# Reading a protein interface one mutation at a time

The surface considered here is a mostly greasy patch on {the target}, an ATP-binding protein of an ABC transporter from Paracholeplasma, in a family that uses ATP to drive transport across membranes. The sequence below may be only one domain of it. The patch joins a helix to two loops and has a few charged residues around its rim. The binder is a 72-residue minibinder that covers the patch with two helices. All structures and effects described here were calculated from modelled interfaces, and none was measured by experiment.

Target sequence: MSLISLDNVGKSFKNQVVINQLNLTIDQGELMLLIGKNGSGKSTLLKLIAGIIPLTNGNIIRQFVRHSYLPEKIEMPLFINAFDYIKTIHEINQTMMDSRLIERLNLNLEKGIHQLSKGNQKRIMVYLCFSHQAELILLDEPFDGLDDETQDELILLIKEYQKKGQRLSSQHMNQKNSKIVKLG

Starting binder sequence: PYYEYVFRVLVVGYGAMLRRMARKVEAAGGPTPEILEELAKLLRLFVEDLKRFYEKYKDTIPEWEEYLRRHQ

Folding the sequences together gives this model.
């Protein structure tokens, strides 16, 4: 059962082709690893799948209602109060704040985001990625710039998410639930 | 479009902070100098986050450039 299908997908920026005629599927309960040199289109592909940027040609068929995306760099407003930011996203997405996950990630939500350490800012982004019960989670270089403690928690969160997806897939007992996609 | 979602989060989030400020005014029986100072700080923070939003998405909002030209 496919969550997303890319059919001959292409993406170009001002005459520079970044993705050329890519065919790809991601199935329920599947962990996909993207490999390739920096500049091979990994981040562009994730943004296309997430709907953040439009494709140049081809088709993308999405069979999920909710997805989450963890960008490589911090992508949050910086001057808004951190608690109000998280609360607002939960209100807009109609999801409940996850106080257990807030505690697991040791979040400090009392100040404006810019007043928090870079580590706490990254932990907020991890929280947002895993706190909305997404059917598809997209991670762009998720371990870059994380302290050891946050890396350990992220590994656990990924395993928990993959296990949940495997239970939703009726075939998980007899299948590999990961694939590697080479870009370049 | 995704930039519209990002903009909505920003506006709604600061809106919630402004509503809390309005409740402080009501509780105090009117705006105090302290509340007005906090409001000014809040609005400056909002403007800074709006500037960051514009810089990030200015190439994906063609109508924004047209709007700015018309309101010269």
């Amino acid at each position: 059962m496919s969550l997303i299908s890319l059919d001959n997908v292409g993406k170009s920026f001002k005459n520079q082709v970044v993705i050329n005629q890519l065919n790809l599927t991601i199935d329920q309960g599947e962990l996909m690893l993207l490999i390739g040199k920096n500049g091979s289109g990994k981040s562009t592909l994730l943004k296309l799948i997430a709907g953040i940027i439009p494709l140049t040609n081809g088709n993308i068929i999405r069979q999920f209602v909710r997805h989450s995306y963890l960008p490589e760099k911090i992508e949050m407003p910086l001057f808004i109060n951190a608690f109000d930011y998280i609360k607002t996203i939960h209100e807009i997405n109609q999801t409940m704040m996850d106080s257990r996950l807030i505690e697991r990630l040791n979040l400090n939500l009392e100040k404006g985001i810019h007043q928090l350490s870079k580590g706490n800012q990254k932990r907020i982004m991890v929280y947002l990625c895993f706190s909305h019960q997404a059917e598809l989670i997209l991670l762009d270089e998720p371990f870059d710039g994380l302290d050891d403690e946050t890396q350990d928690e992220l590994i656990l969160l990924i395993k928990e998410y993959q296990k949940k997806g495997q239970r939703l897939s009726s075939q998980h007992m007899n299948q590999k639930n990961s694939k590697i996609v080479k870009l370049g | 479009p995704y930039y519209e979602y990002v903009f909505r989060v920003l506006v709604v989030g600061y809106g919630a902070m402004l509503r809390r400020m309005a409740r402080k005014v009501e509780a105090a029986g009117g705006p105090t100098p302290e509340i007005l100072e906090e409001l000014a700080k809040l609005l400056r923070l909002f403007v800074e986050d709006l500037k960051r939003f514009y810089e990030k998405y200015k190439d994906t909002i063609p109508e924004w450039e047209e709007y700015l030209r018309r309101h010269q």

On the target, one loop offers P77, L78, F79 and I80, and the nearby helix offers Y85, T88, I89 and I92. A second loop contributes I52. Charge and polarity come from E75, D84 and N93. In the starting design, helix 1 of the binder laid Y5, R8 and V9 against I92, with Y5 also hydrogen-bonded to N93, while R20 formed a salt bridge with D84. Helix 2 placed L45 and E48 on F79. Its D49 side chain hydrogen-bonded to the backbone of L78, F79 and I80, R52 did the same to M76, and K56 paired with E75. This design was the first reference, and each variant was compared with the best design so far.

Variant 1. Three mutations in helix 2 were combined: E to Q at position 48, R to K at position 52 and Y to W at position 57. Predicted affinity decreased, so the reference stayed. Q48 still rested on the target's F79, and position 57 had no steady contact before or after. K52 kept its contact with L78 but lost the hydrogen bond that R52 had made to the backbone of M76. That loss may have contributed, though the three mutations were not separated.

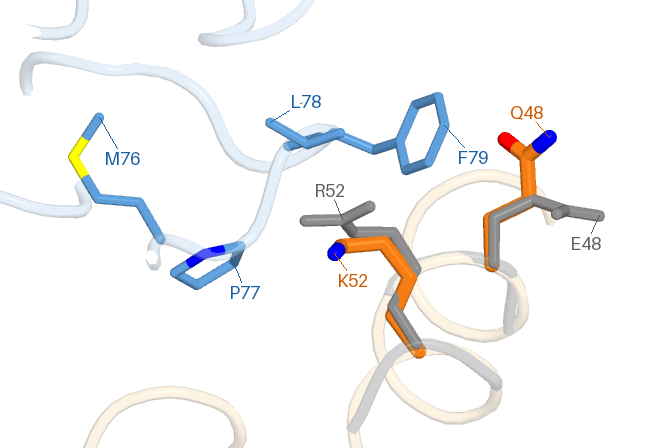
E to Q at position 48 and R to K at position 52, near the target's M76, P77, L78 and F79, with the old side chains gray, the new ones orange and the target's residues blue. Dashes in these pictures mark polar contacts in a single prediction; the discussion ignores those that don't recur across predictions.

Variant 2. L to V at position 45, in helix 2, was tested alone. The calculation disfavored it, and the reference was unchanged. Both side chains lay against the target's F79, so the kind of contact survived. Valine is smaller than leucine, and it probably covered less of the aromatic ring.

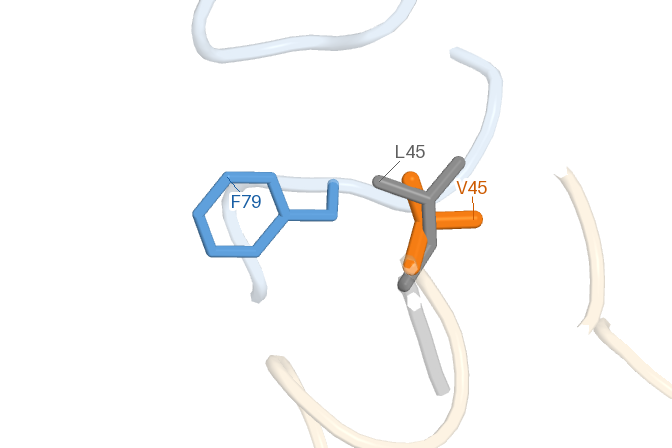
L to V at position 45, beside the target's F79.

Variant 3. V to M at position 12, in helix 1, was joined by R to K at position 52. The pair was computed to be unfavorable, and the reference held. V12 had rested on the target's T88, and R52 had bonded to the backbone of M76 and touched L78. The variant's placement on the target was not modelled reliably, so its new contacts cannot be read and the result has no clear structural explanation.

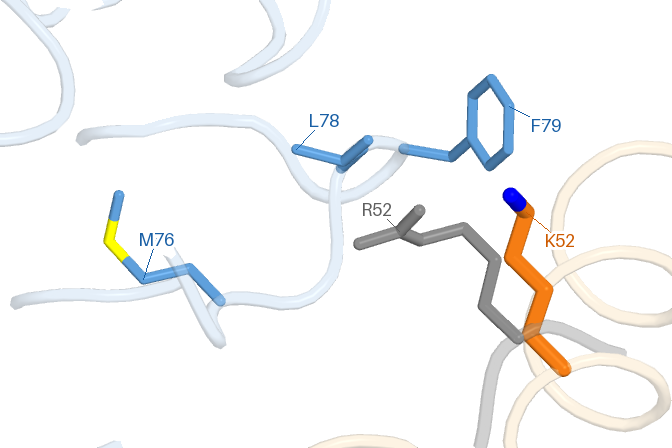
R to K at position 52, near the target's M76, L78 and F79.

Variant 4. Y to S at position 5 in helix 1 was paired with E to Y at position 48 in helix 2. Computed binding went down, leaving the reference in place. Y5 had covered the target's I92 and hydrogen-bonded to N93, whereas S5 made no steady contact. Y48 stayed on F79. Elsewhere, the binder's V12 gained I92, M17 exchanged N81 and D84 for I80, F53 reached M76, and Y14 lost its hydrogen bond to the backbone of I80. Serine is probably too small to replace the tyrosine ring, although Y48 may also have played a part.

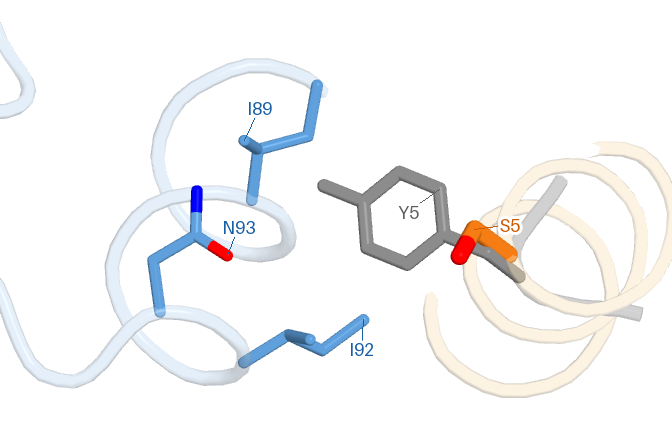
Y to S at position 5, near the target's I89, I92 and N93.

Variant 5. Neighboring positions in helix 1 changed together: R to N at position 8 and V to A at position 9. Predicted affinity decreased sharply, and the reference remained. R8 had lain against the target's I92, while V9 had sat among Y85, I89 and I92. No dependable complex was modelled for the variant. Both new side chains are smaller, so weaker coverage of this greasy helix is a plausible cause.

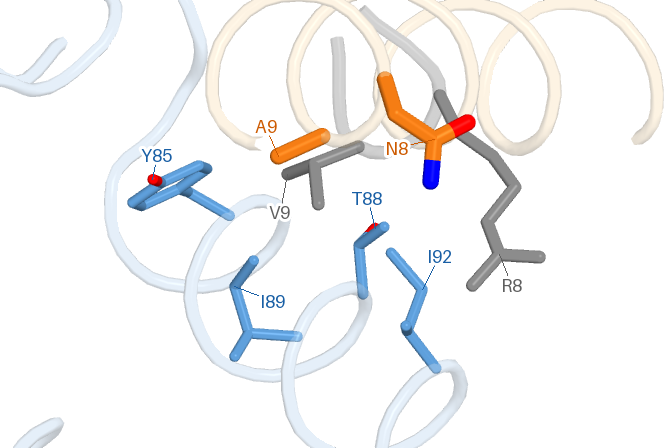
R to N at position 8 and V to A at position 9, near the target's Y85, T88, I89 and I92.

Variant 6. V to S at position 12 was made alone. Computed binding was essentially unchanged, and the reference was kept. V12 had rested on the target's T88; S12 only grazed T88 and I92. The valine's contact was perhaps worth little in this pose, since a small polar side chain cost nothing noticeable.

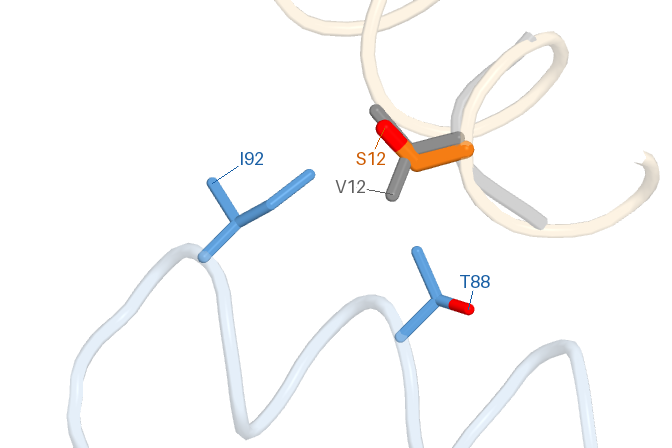
V to S at position 12, near the target's T88 and I92.

Variant 7. Y to W at position 2 was combined with D to N at position 49 and R to N at position 52. The calculation strongly disfavored the set, so the reference stood. Y2 had covered the target's I52, D49 had lain on P77 and F79 while bonding to the loop backbone from L78 to I80, and R52 had bonded to the backbone of M76. The variant's pose was too uncertain to show what replaced these contacts. Asparagine is polar but uncharged, and the loss of charge at positions 49 and 52 may have weakened the hold on the loop.

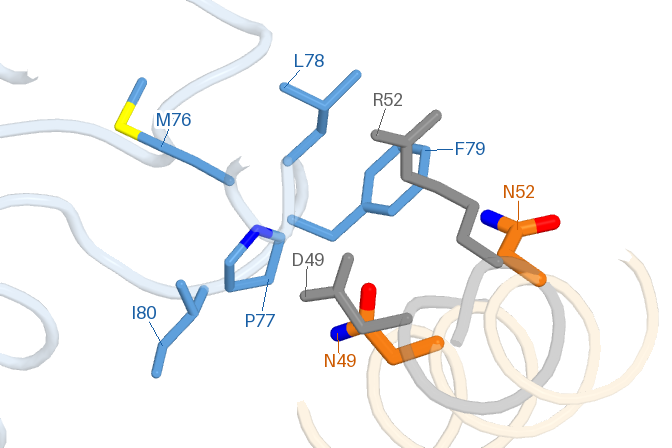
D to N at position 49 and R to N at position 52, with the variant laid onto the earlier design's pose, near the target's M76, P77, L78, F79 and I80.

Variant 8. The mutations were Y to W at position 14, D to K at position 49 and K to Y at position 56. Together they were computed to be highly unfavorable, and the reference did not change. Y14 had touched the target's I80 and bonded to its backbone, D49 had bonded to the same loop, and K56 had formed a salt bridge with E75. The new pose could not be trusted. Two charges were altered, D49 being reversed and K56 neutralized, which may have upset the electrostatic match.

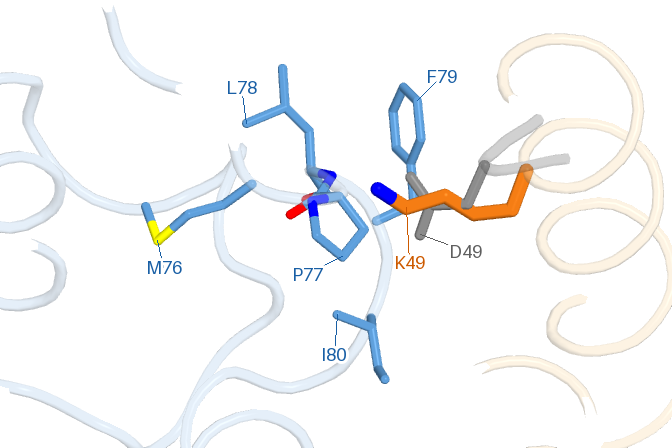
D to K at position 49, with the variant laid onto the earlier design's pose, near the target's M76, P77, L78, F79 and I80.

Variant 9. Adjacent acidic residues in helix 2 became greasy: E to V at position 48 and D to L at position 49. Computed binding went down by a wide margin, and the same reference was carried forward. E48 had rested on the target's F79, and D49 had combined contact with P77 and F79 with hydrogen bonds to the backbone of L78, F79 and I80. No firm pose emerged. Leucine's side chain cannot form hydrogen bonds, a likely handicap beside this backbone.

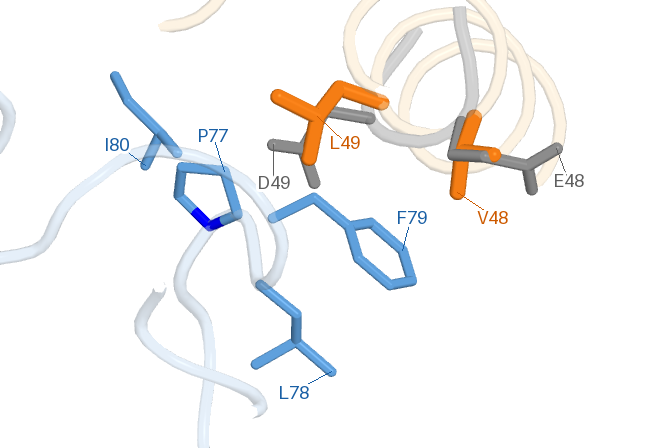
E to V at position 48 and D to L at position 49, with the variant laid onto the earlier design's pose, near the target's P77, L78, F79 and I80.

Variant 10. D to L at position 49 appeared again, this time with G to H at position 13 in helix 1. Predicted affinity again decreased greatly, and the reference was retained. G13 had only skimmed the target's I80 and T88, while D49 had held the loop as before. The variant's contacts were not reliably modelled. The loss of D49's hydrogen bonds is again a reasonable suspicion, but bulky H13 could also have contributed.

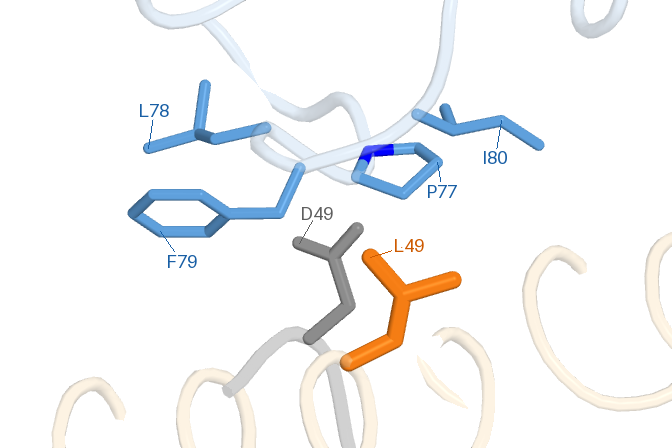
D to L at position 49, near the target's P77, L78, F79 and I80.

Variant 11. Two mutations in helix 2 were combined: R to K at position 52 and T to I at position 60. Predicted affinity increased, and this variant became the new reference. K52 kept the hydrogen bond to the backbone of the target's M76 but gave up L78. I60 lightly touched I52, where T60 had made no steady contact. The binder also shifted: Y2 gained a backbone-to-backbone hydrogen bond with G51, V12 reached I92, and Y14 moved from I80 to F79, while L10 left P77. Greasy I60 probably suited the area around I52, but the pair was not separated.

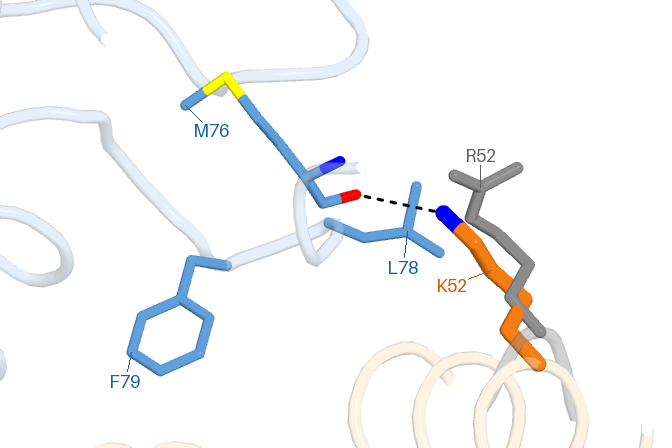
R to K at position 52, near the target's M76, L78 and F79.

Variant 12. V to M at position 12 and Y to F at position 14, both in helix 1, joined L to S at position 42 in helix 2. The combination was computed to be favorable and replaced the reference. M12 stayed on the target's I92 but left T88, F14 stayed on F79, and S42 merely brushed F79 where L42 had covered I80. R20 gained contact and a hydrogen bond with N81, and A16 met D84. In exchange, Y2 lost its backbone bond to G51 and M17 lost I80 and D84. F14, lacking tyrosine's hydroxyl, may have matched greasy F79 well, though the share of each mutation is unknown.

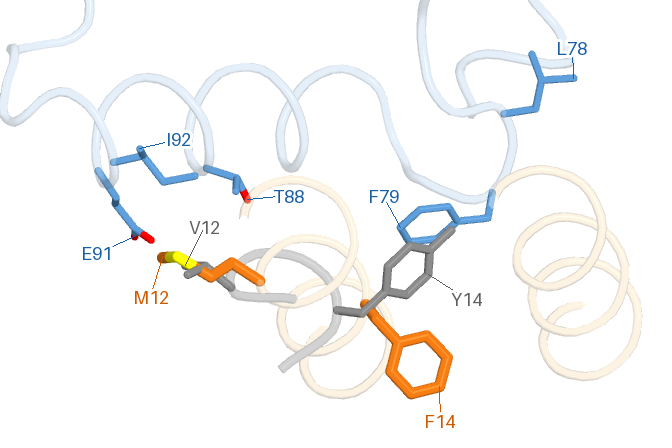
V to M at position 12 and Y to F at position 14, near the target's L78, F79, T88, E91 and I92.

Variant 13. E to M at position 4, in helix 1, was tested alone. The calculation favored it, and it became the reference. Neither E4 nor M4 made steady contact with the target. The modelled gains lay in helix 2, where E63 formed a salt bridge with the target's K11 and touched P54, and W64 settled on G51. The contacts do not show how a change at position 4 led to these gains.

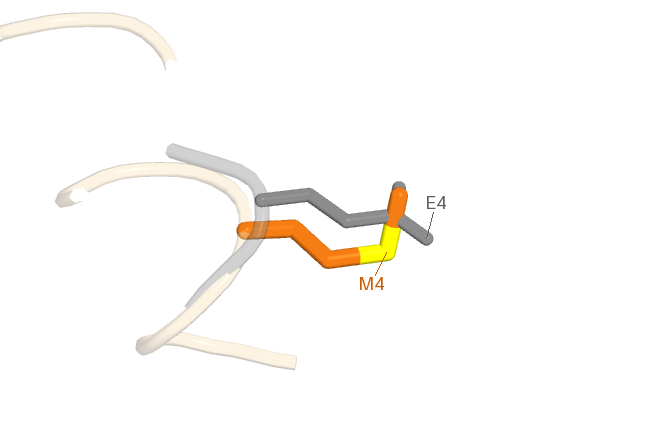
E to M at position 4, with no target residue close enough to be drawn.

Variant 14. Two glutamates entered helix 1: Y to E at position 5 and G to E at position 13. Computed binding went down, so the reference persisted. E5 lost both the contact with the target's I92 and the hydrogen bond to N93. E13 gained contact with F79, I80, Y85 and T88, and L10 gained F79, but R8 left I92 and V9 left Y85 and I89. A charged side chain probably replaces an aromatic ring poorly beside I92, and the added contacts did not make up for the losses.

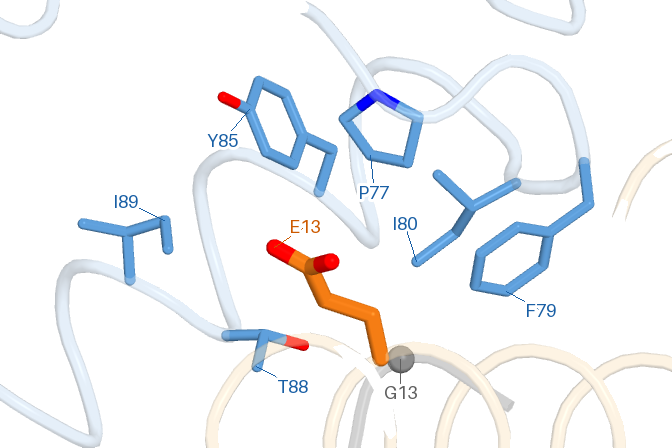
G to E at position 13, near the target's P77, F79, I80, Y85, T88 and I89.

Variant 15. Y to H at position 5, L to K at position 45 and E to K at position 63 were combined. They were computed to be strongly unfavorable, and the reference survived. H5 only grazed the target's I92. K45 kept L45's contacts with L78, F79 and H114. K63 lost both the salt bridge to K11 and the contact with P54. R20's hydrogen bond to N81, K41's contact with H114 and W64's contact with G51 also vanished. Placing K63 near the target's K11 probably set like charges against each other, but the three effects cannot be divided.

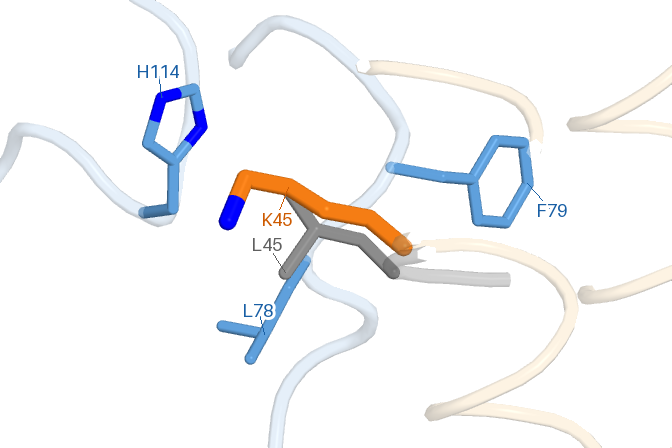
L to K at position 45, near the target's L78, F79 and H114.

Variant 16. The mutations were L to F at position 10, F to Y at position 14 and D to Y at position 49. Predicted affinity fell heavily, and the reference was not replaced. F10 gained a firmer contact with the target's F79, but Y14 now only skimmed it. Y49 touched M76, P77 and F79 yet lost D49's hydrogen bonds to the backbone of L78 and F79. M12 also met T88. Aromatic bulk at position 49 apparently did not compensate for those lost bonds.

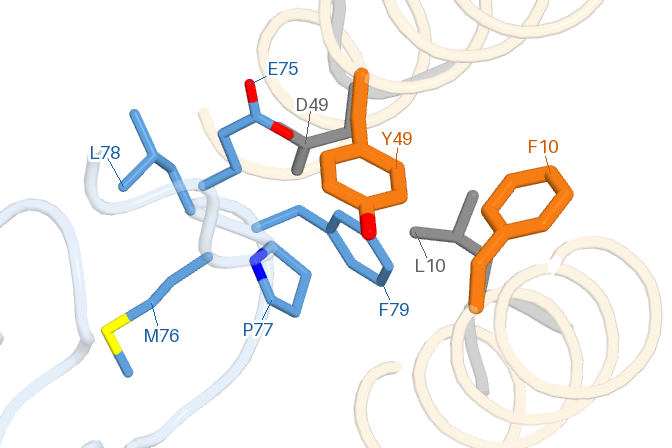
L to F at position 10 and D to Y at position 49, near the target's E75, M76, P77, L78 and F79.

Variant 17. Y to F at position 2 and A to R at position 16, in helix 1, accompanied D to P at position 49 in helix 2. The set was greatly disfavored by the calculation, and the reference was unchanged. Y2 had covered the target's I52, A16 had skimmed D84 and T88, and D49 had bonded to the loop backbone. The variant had no trustworthy pose. Proline tends to disrupt helices and its side chain cannot hydrogen-bond, so P49 is a likely contributor.

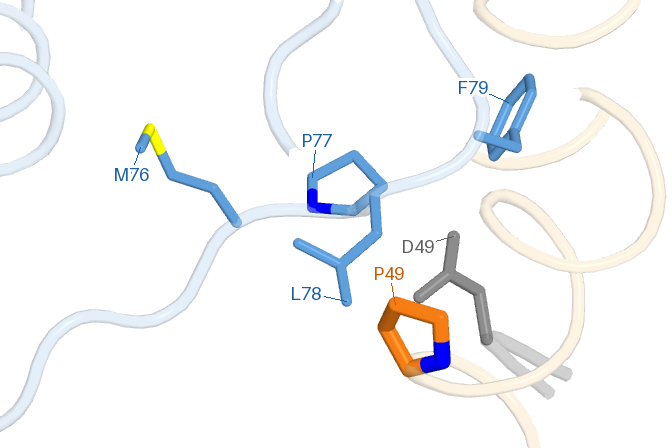
D to P at position 49, with the variant laid onto the earlier design's pose, near the target's M76, P77, L78 and F79.

The best design overall was variant 13, which carried the mutations from variants 11 and 12 plus M4. Its predicted affinity was far higher than that of the starting design.

Final binder sequence: PYYMYVFRVLVMGFGAMLRRMARKVEAAGGPTPEILEELAKSLRLFVEDLKKFYEKYKDIIPEWEEYLRRHQ

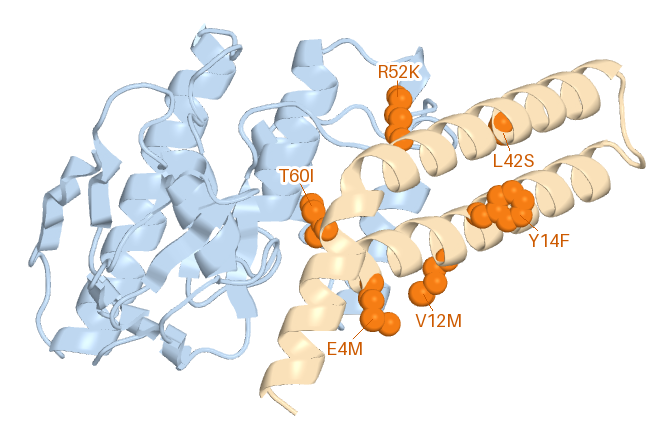
The whole final complex, with the target pale blue, the binder pale orange and the side chains that differ from the start shown as orange spheres.

For this target, the predictions favored a greasy two-helix face with polar and charged groups at specific points. Position 49 gave the most consistent signal. Aspartate there held the backbone of the target's L78 and F79, and every variant that replaced it, with N, K, L, Y or P, was far worse, though always alongside other mutations. Position 45 favored leucine against F79; valine alone was worse, and lysine failed only in company.

On helix 1, tyrosine at position 5 suited I92 and N93, and S, E and H all appeared in worse combinations. R8 and V9 also covered I92, but they were tested only as a pair. Position 14 appeared to want phenylalanine on F79, while W and Y there came with far worse combinations. Position 12 was tolerant: serine changed little, and methionine appeared in both a worse and a better combination.

Around the rim, the final model paired R20 with D84, K56 with E75 and E63 with K11. Keeping these charges complementary is sensible, although no mutation tested one of them alone. Lysine at position 52 was acceptable in the final design, where R52 had served at the start, so its effect seems to depend on context. Near the loop from G51 to L55, the final model used I60, W64 and Y67, which suggests greasy and aromatic side chains there. M4 was favorable without touching the target, a reminder that contacts alone do not explain every gain. The predictions advise most strongly against losing D49, shrinking L45 or giving up the aromatic ring at position 5.